# Designing a minibinder for molybdopterin converting factor subunit 1

The target is molybdopterin converting factor subunit 1 from an Oligoflexia bacterium.

Target sequence: MTQILKSIEVKYFAILREQANLSEERVEVAADCRTYGELYALLKEKHSFTLPLKMIQVAVDDRFASLDHEIRESARVVFIPPVAGG

Starting binder: NELEKELEKILKKFEKKLKKLIEAGASLETFLEAFDSLYISVIKRLRKLSRKGKGNPEARRKVRKIYRKFIRKMQEIFEDFMRAFKRRQKRQ

Here is the predicted structure of the unmutated complex.
């Protein structure tokens, strides 16, 4: 079975960088992972991120974007958490 | 309070540096790297204080209060800068 994958680059800051234990990674996502919000949910499970999606902002290719927007091939994605404080 | 004065001085310097980055047209990613670095510098100082207050309930309560105060201040600064970036993006 051939799966079409999108290759994207994700960069982490603050608590997300700490929880992922890395600053940047290339991610291959299946076509059924459609949006940046769905991408965050996958990465949240992978890295055990504690922050819910509603607290996360996303930037794509250095521009703020909607979490509901479709993932673009070769996108450079930054998930932006709030300042940590509990 | 000496610690609070020191932390206020650090935050003021922090704001000035970040403002210069925005005025120079820095990317959002570059800004986030700078903010993260300066935020860590403040957090390290707050954590050192938390350790010094260990074993003294009154000292621990005071340190937690200072910690929460400065986290809130940094949140406000961060959100102000995020709004500025969003305004810049909207104009383009």
């Amino acid at each position: 079975m051939t799966q079409i994958l999108k290759s994207i680059e994700v960069k982490y800051f603050a608590i997300l960088r700490e929880q992922a234990n890395l600053s940047e990674e290339r991610v291959e996502v299946a076509a059924d992972c459609r949006t940046y919000g769905e991408l965050y949910a996958l990465l949240k499970e992978k890295h055990s991120f504690t922050l819910p999606l509603k607290m996360i902002q996303v930037a794509v290719d250095d521009r703020f974007a909607s979490l509901d927007h479709e993932i673009r091939e070769s996108a450079r994605v930054v998930f932006i958490p709030p300042v940590a404080g509990g | 309070n000496e610690l609070e004065k020191e932390l206020e001085k650090i935050l003021k310097k922090f704001e000035k540096k970040l403002k210069k980055l925005i005025e120079a047209g820095a990317s959002l990613e570059t800004f986030l790297e700078a903010f993260d670095s300066l935020y860590i510098s403040v957090i390290k100082r707050l954590r050192k204080l938390s350790r010094k207050g260990k074993g003294n309930p009154e000292a621990r309560r005071k340190v937690r209060k200072i910690y929460r105060k400065f986290i809130r201040k940094m949140q406000e600064i961060f959100e102000d800068f995020m709004r500025a970036f969003k305004r810049r993006q909207k104009r383009q």

All structures and outcomes described here come from computation, and none has been measured.

## Binder helix 2 and the target's strands

Round 1 applies L28A+E29R+K86R to the starting binder, the initial running best. L28 rests on target F64, E29 forms salt bridges with target K11 and R76, and K86 contacts target Q57 and F64. The modelled interface deteriorates sharply. R86 keeps the lysine's contacts, but A28 loses F64, and R29, though paired with target E9 and E24, sits near the positive K11. Lost packing and charge repulsion may both contribute.

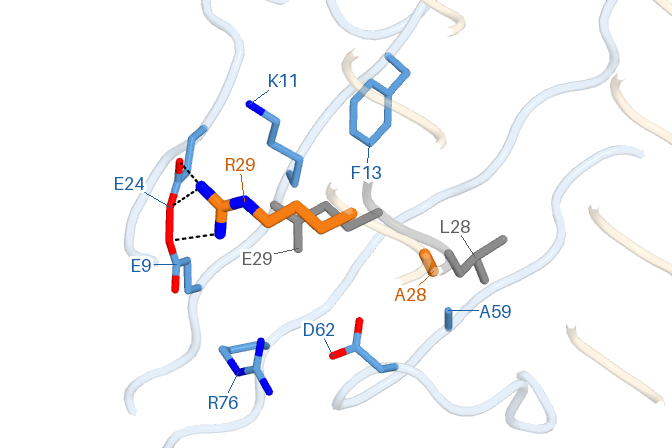
E29R and L28A near target K11, D62 and R76, with old side chains gray, new ones orange and target residues blue. In every panel, a dashed line is a polar contact in that particular model; the text follows the consensus of the predictions, so the two can differ.

Round 2, L28F+E29Y+Y39H, revisits those first two positions and changes Y39, which grazes target A84. Binding is predicted to weaken greatly. F28 spreads over target A59, D62, F64 and I80, Y29 trades its salt bridges for packing on R76 and V78, and H39 makes only glancing contacts. Binder L32 loses target I80, perhaps displaced by the larger ring at 28.

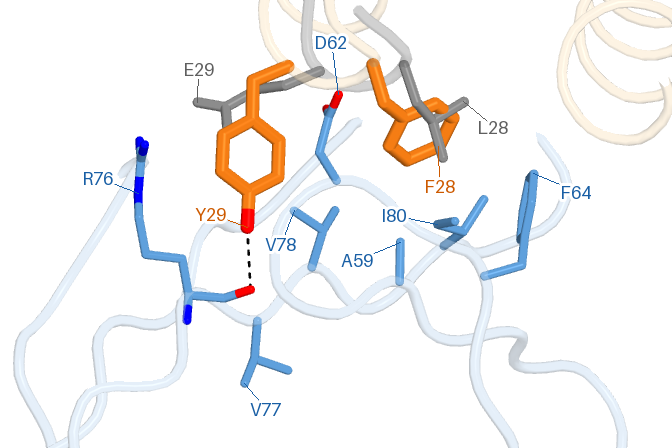
E29Y and L28F beside target D62, F64, R76 and I80.

Round 3 tries L28F+E33L+D36E. Beyond L28's contact with target F64, E33 pairs with target K11, while D36 pairs with target R17 and hydrogen-bonds to the A14 backbone. The modelled interaction gets much weaker. L33 cannot form a salt bridge, and the longer E36 keeps R17 but loses the backbone bond, both plausible costs. Binder L32 again loses target I80.

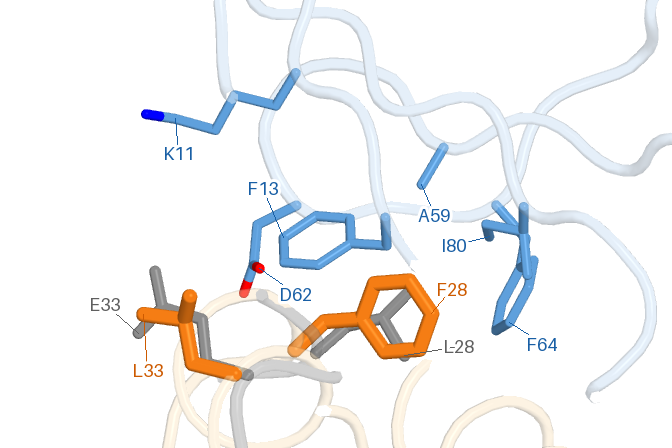
L28F and E33L among target K11, F13, F64 and I80.

Round 4 is L28Y+F78M, replacing the leucine on target F64 and a helix 3 phenylalanine lying against target I80 and V83. These mutations are predicted to diminish binding severely. The binder cannot be placed reliably, so contacts offer no explanation.

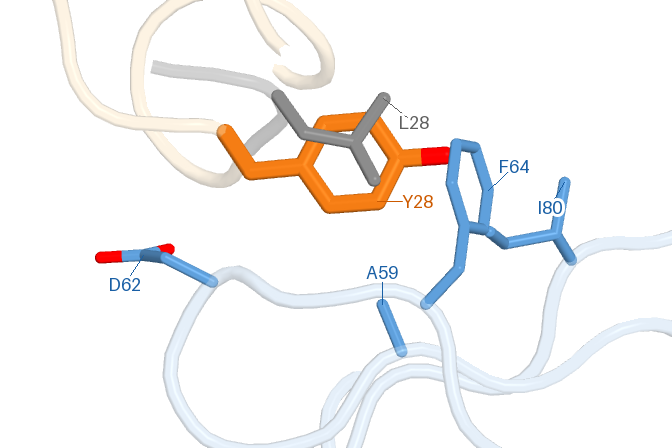
L28Y with target A59, D62, F64 and I80.

Round 5, L28F+E33M+D36E, again alters the residues facing target F64, K11 and R17. Predicted binding weakens markedly. M33 finds no stable partner, E36 lacks the bond to target A14, and binder L32 loses target I80, as in every L28F variant. Broader contact by F28 apparently cannot offset these losses.

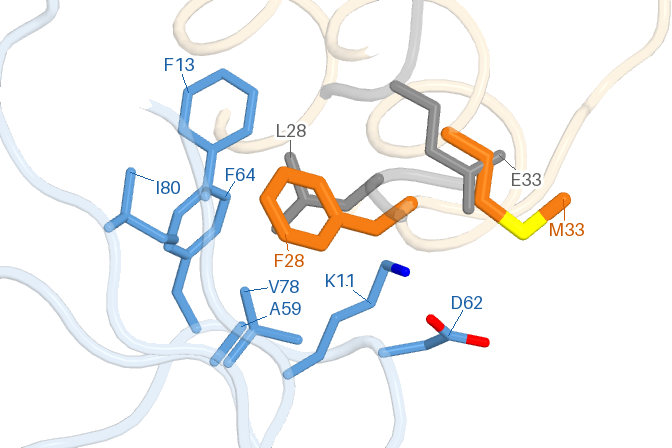
L28F and E33M near target K11, F13, F64 and I80.

## The target's F64 loop and C-terminal tail

Round 6 makes K86R+Q89E on helix 3. K86 hydrogen-bonds to target Q57 and leans on F64, while Q89 lies against target R63 and F64 and bonds to the F64 backbone. The pair is predicted to strengthen binding and becomes the running best. Both residues keep their contacts, binder M74 gains target V83, and binder I71 shifts from target G85 to A84. A negative E89 may suit the neighboring R63, although no salt bridge appears.

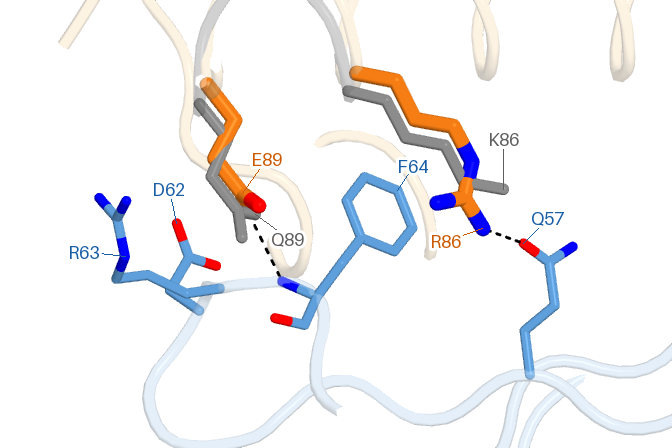
Q89E and K86R beside target Q57, R63 and F64.

Round 7 introduces F35W+I71Q, where F35 touches target V83 and I71 touches A84. The modelled interaction becomes far weaker. W35 still meets V83, Q71 only brushes G85, and binder M74 loses V83. The bulky indole may crowd the tail, but the two mutations' effects cannot be separated.

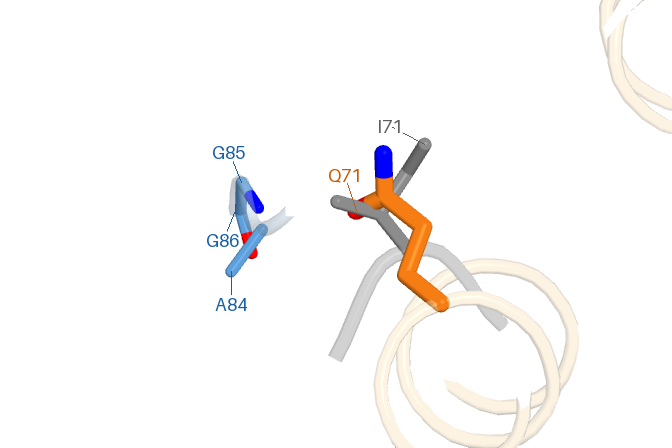
I71Q by target A84, G85 and G86.

Round 8 tests S27P+F35W, changing a loop serine that skims target D62 and, again, the ring on target V83. This is predicted to diminish binding. P27 remains peripheral, and W35 reaches target A14 as well as V83. The contacts do not explain the decline, though tryptophan is common to this round and the previous one.

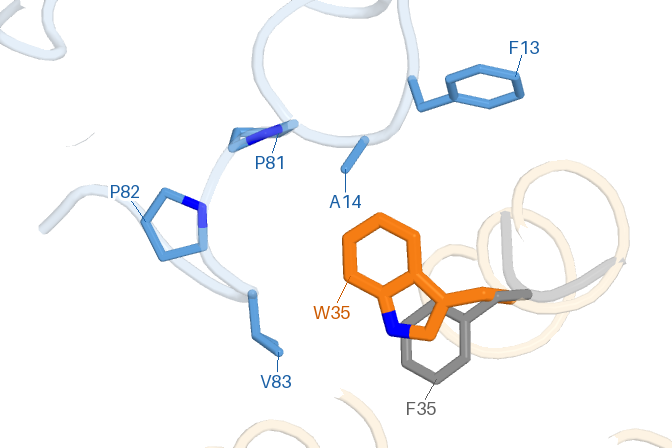
F35W near target F13, A14 and V83.

## Binder helix 2 and target residues 11–18

Round 9 makes L32Y+E33D. L32 sits on target F13 and I80, and E33 pairs with target K11. The modelled interface deteriorates substantially. Y32 keeps both partners and adds V78, and D33 retains the salt bridge. However, binder L28 loses a backbone hydrogen bond to target D62 and binder E89 loses its packing on target F64, suggesting that the changes nudge the helices out of position.

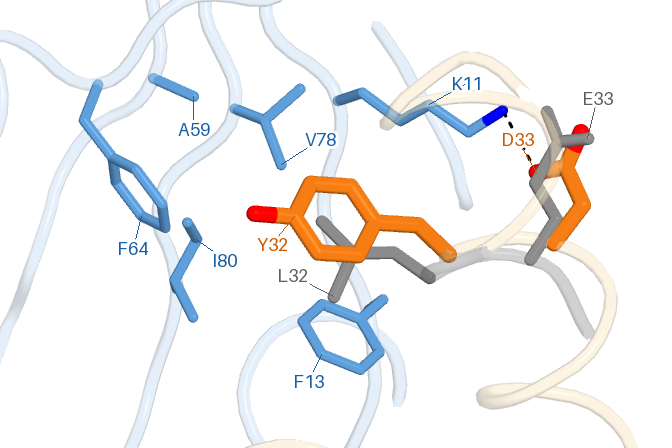
L32Y and E33D with target K11, F13, V78 and I80.

Round 10, D36W+R47Y, replaces the aspartate that engages target F13, A14 and R17 and an arginine paired with target E18. A large loss of binding is predicted. No dependable bound arrangement emerges, but removing two complementary charges while adding bulk is a plausible cause.

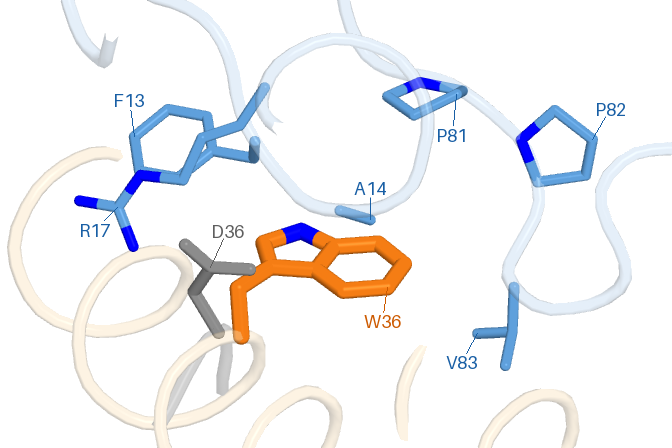
D36W, overlaid on the earlier design's pose, near target F13, A14 and R17.

Round 11 applies L32T+Y39T. L32 spans target F13 and I80, and Y39 now rests on target A14. The modelled interaction gets much weaker. T32 reaches only F13 and T39 has no persistent contact, while binder L28 leaves target F64 and binder E29 loses its salt bridge to target K11. Threonine is probably too short here, and it is also less comfortable in a helix.

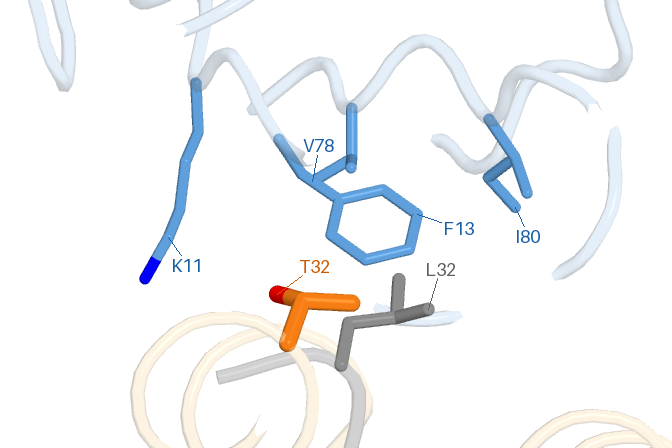
L32T with target K11, F13, V78 and I80.

Round 12 combines S27E+Y39F+Q92K. S27 lies at the edge of target D62, Y39 touches target A14, and Q92 hydrogen-bonds to target R63. These are predicted to weaken binding considerably. E27 puts a negative charge against D62, K92 loses the bond to the positive R63, and F39 merely grazes target A84. Mismatched charges may matter, as may the loss of binder R47's salt bridge to target E18.

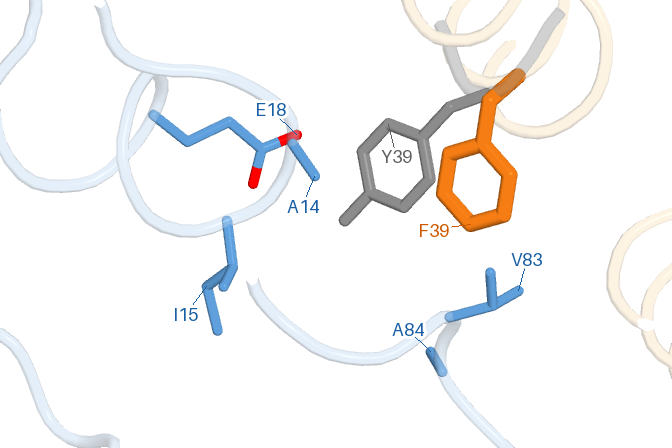
Y39F near target A14, E18, V83 and A84.

Round 13 is Y39A+I43V+F85I. Y39 contacts target A14, I43 skims target E18, and F85 lies on target F64. Predicted binding diminishes steeply. I85 still meets F64, but A39 and V43 make no lasting contact, and binder R47 again loses target E18. The smaller side chains probably leave this edge underfilled.

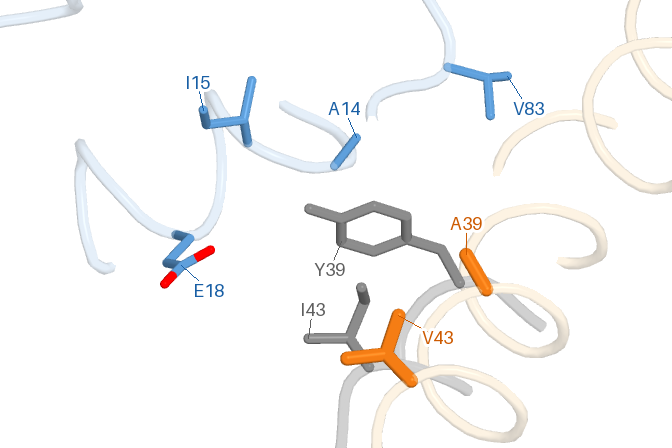
Y39A and I43V opposite target A14, I15, E18 and V83.

## Helix 3 and the start of helix 2

Round 14 tries I71Q+F78L+M82L, whose original residues touch target A84, target I80 and V83, and target F64, respectively. The modelled interface improves, and this becomes the running best. Q71 now lies against V83, L78 only lightly meets P81 and V83, L82 keeps F64, and binder Q75 gains target P82. A smaller residue at 78 may let the tail settle differently, though no mutation is isolated. I71Q also appeared in round 7, so its value may depend on its neighbors.

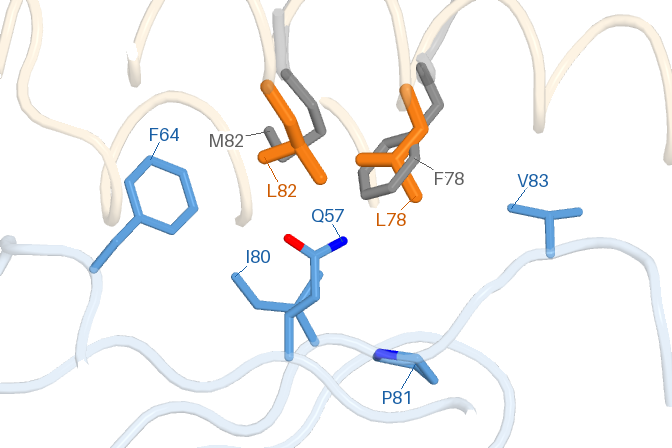
F78L and M82L facing target F64, I80, P81 and V83.

Round 15 makes L82G+E89S. Both original residues contact target F64, and E89 also lies against R63 and bonds to the F64 backbone. The modelled interaction gets weaker. G82 hardly reaches F64, and S89 keeps only a faint contact with R63. Uncovering the target's ring is a likely cost, and glycine may also loosen the helix.

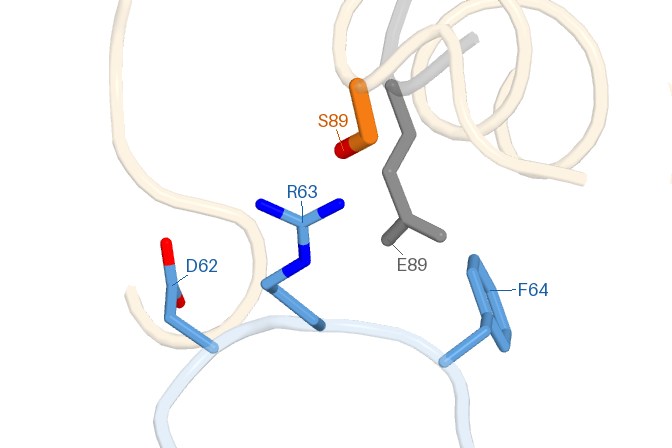
E89S beside target D62, R63 and F64.

Round 16 introduces L28Q+I40L+Q75T. L28 touches target F64, I40 touches target R17, and Q75 rests on target P82 while hydrogen-bonding to the backbone of V83 and A84. Binding is predicted to weaken drastically. Q28 contacts D62 and F64, L40 loses R17, and T75 loses the backbone bonds. Threonine seems too short to hold the tail, and a polar amide may suit F64 less well than leucine.

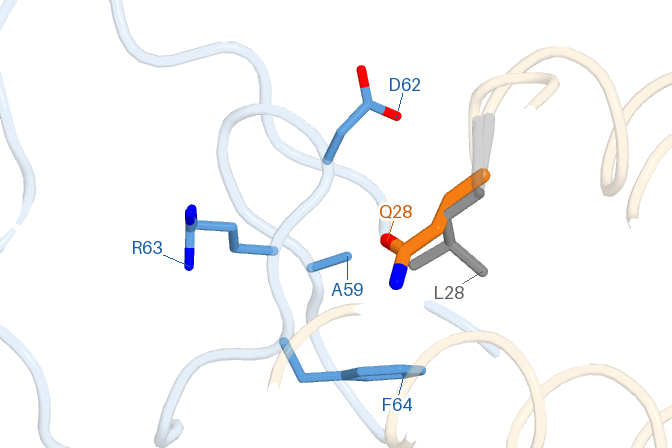
L28Q near target A59, D62, R63 and F64.

Round 17 tests E29V+K54A. E29 pairs with target K11 and R76 but also lies near the negative D62, while K54 sits in a loop without a regular target partner. Predicted binding is essentially unchanged, and the running best stands. V29 nestles against K11 and D62 and keeps the backbone bond to D62, while A54 remains uninvolved. Relief from repulsion may offset the lost salt bridges.

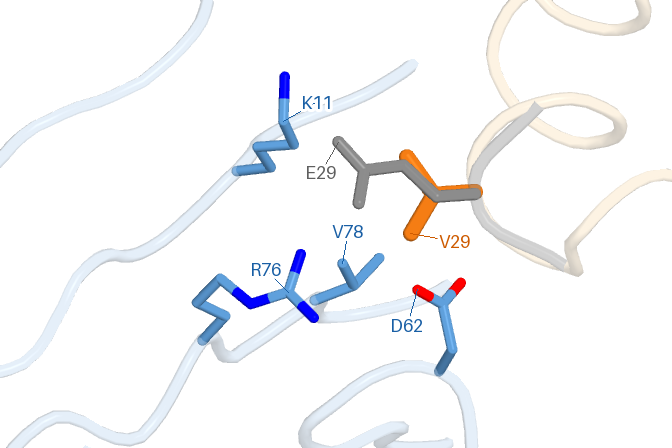
E29V among target K11, D62, R76 and V78.

## What the predictions favor

The best design comes from round 14 and carries I71Q+F78L+M82L+K86R+Q89E. It is predicted to bind more strongly than the starting binder, with a confidently modelled interface.

Final binder: NELEKELEKILKKFEKKLKKLIEAGASLETFLEAFDSLYISVIKRLRKLSRKGKGNPEARRKVRKIYRKFQRKMQEILEDFLRAFRRREKRQ

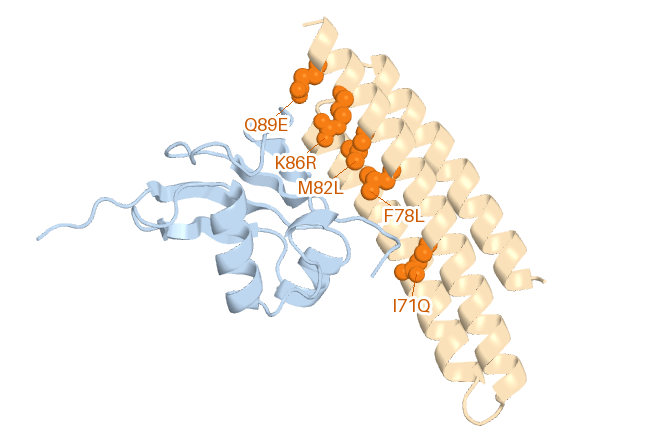
The whole final complex, with the target pale blue, the binder pale orange and side chains that differ from the start as orange spheres.

Because mutations were always combined, individual preferences are inferences. The predictions favor covering target F64, I80 and F13 with well-fitted hydrophobic side chains: leucines at binder 28, 32 and 82, and phenylalanine at 85. Binder R86 and E89 complete the F64 patch with hydrogen bonds to target Q57 and the F64 backbone.

Along helix 2, they favor complementary charges, with binder E33 against target K11, D36 against R17 and R47 against E18. The short D36 also reaches the target's A14 backbone, and binder Y39 fills the nearby edge. Position 29 is more forgiving, accepting glutamate or valine.

At the target's tail, they favor surrounding V83 with binder F35, Q71 and M74, with Q75 bonding to the backbone and leucine accepted at 78. They disfavor bulkier aromatics at binder 28, 32, 35 and 36, short side chains at 32, 39, 75, 82 and 89, and like charges facing target K11, D62 or R63. Extra contacts alone do not ensure stronger predicted binding.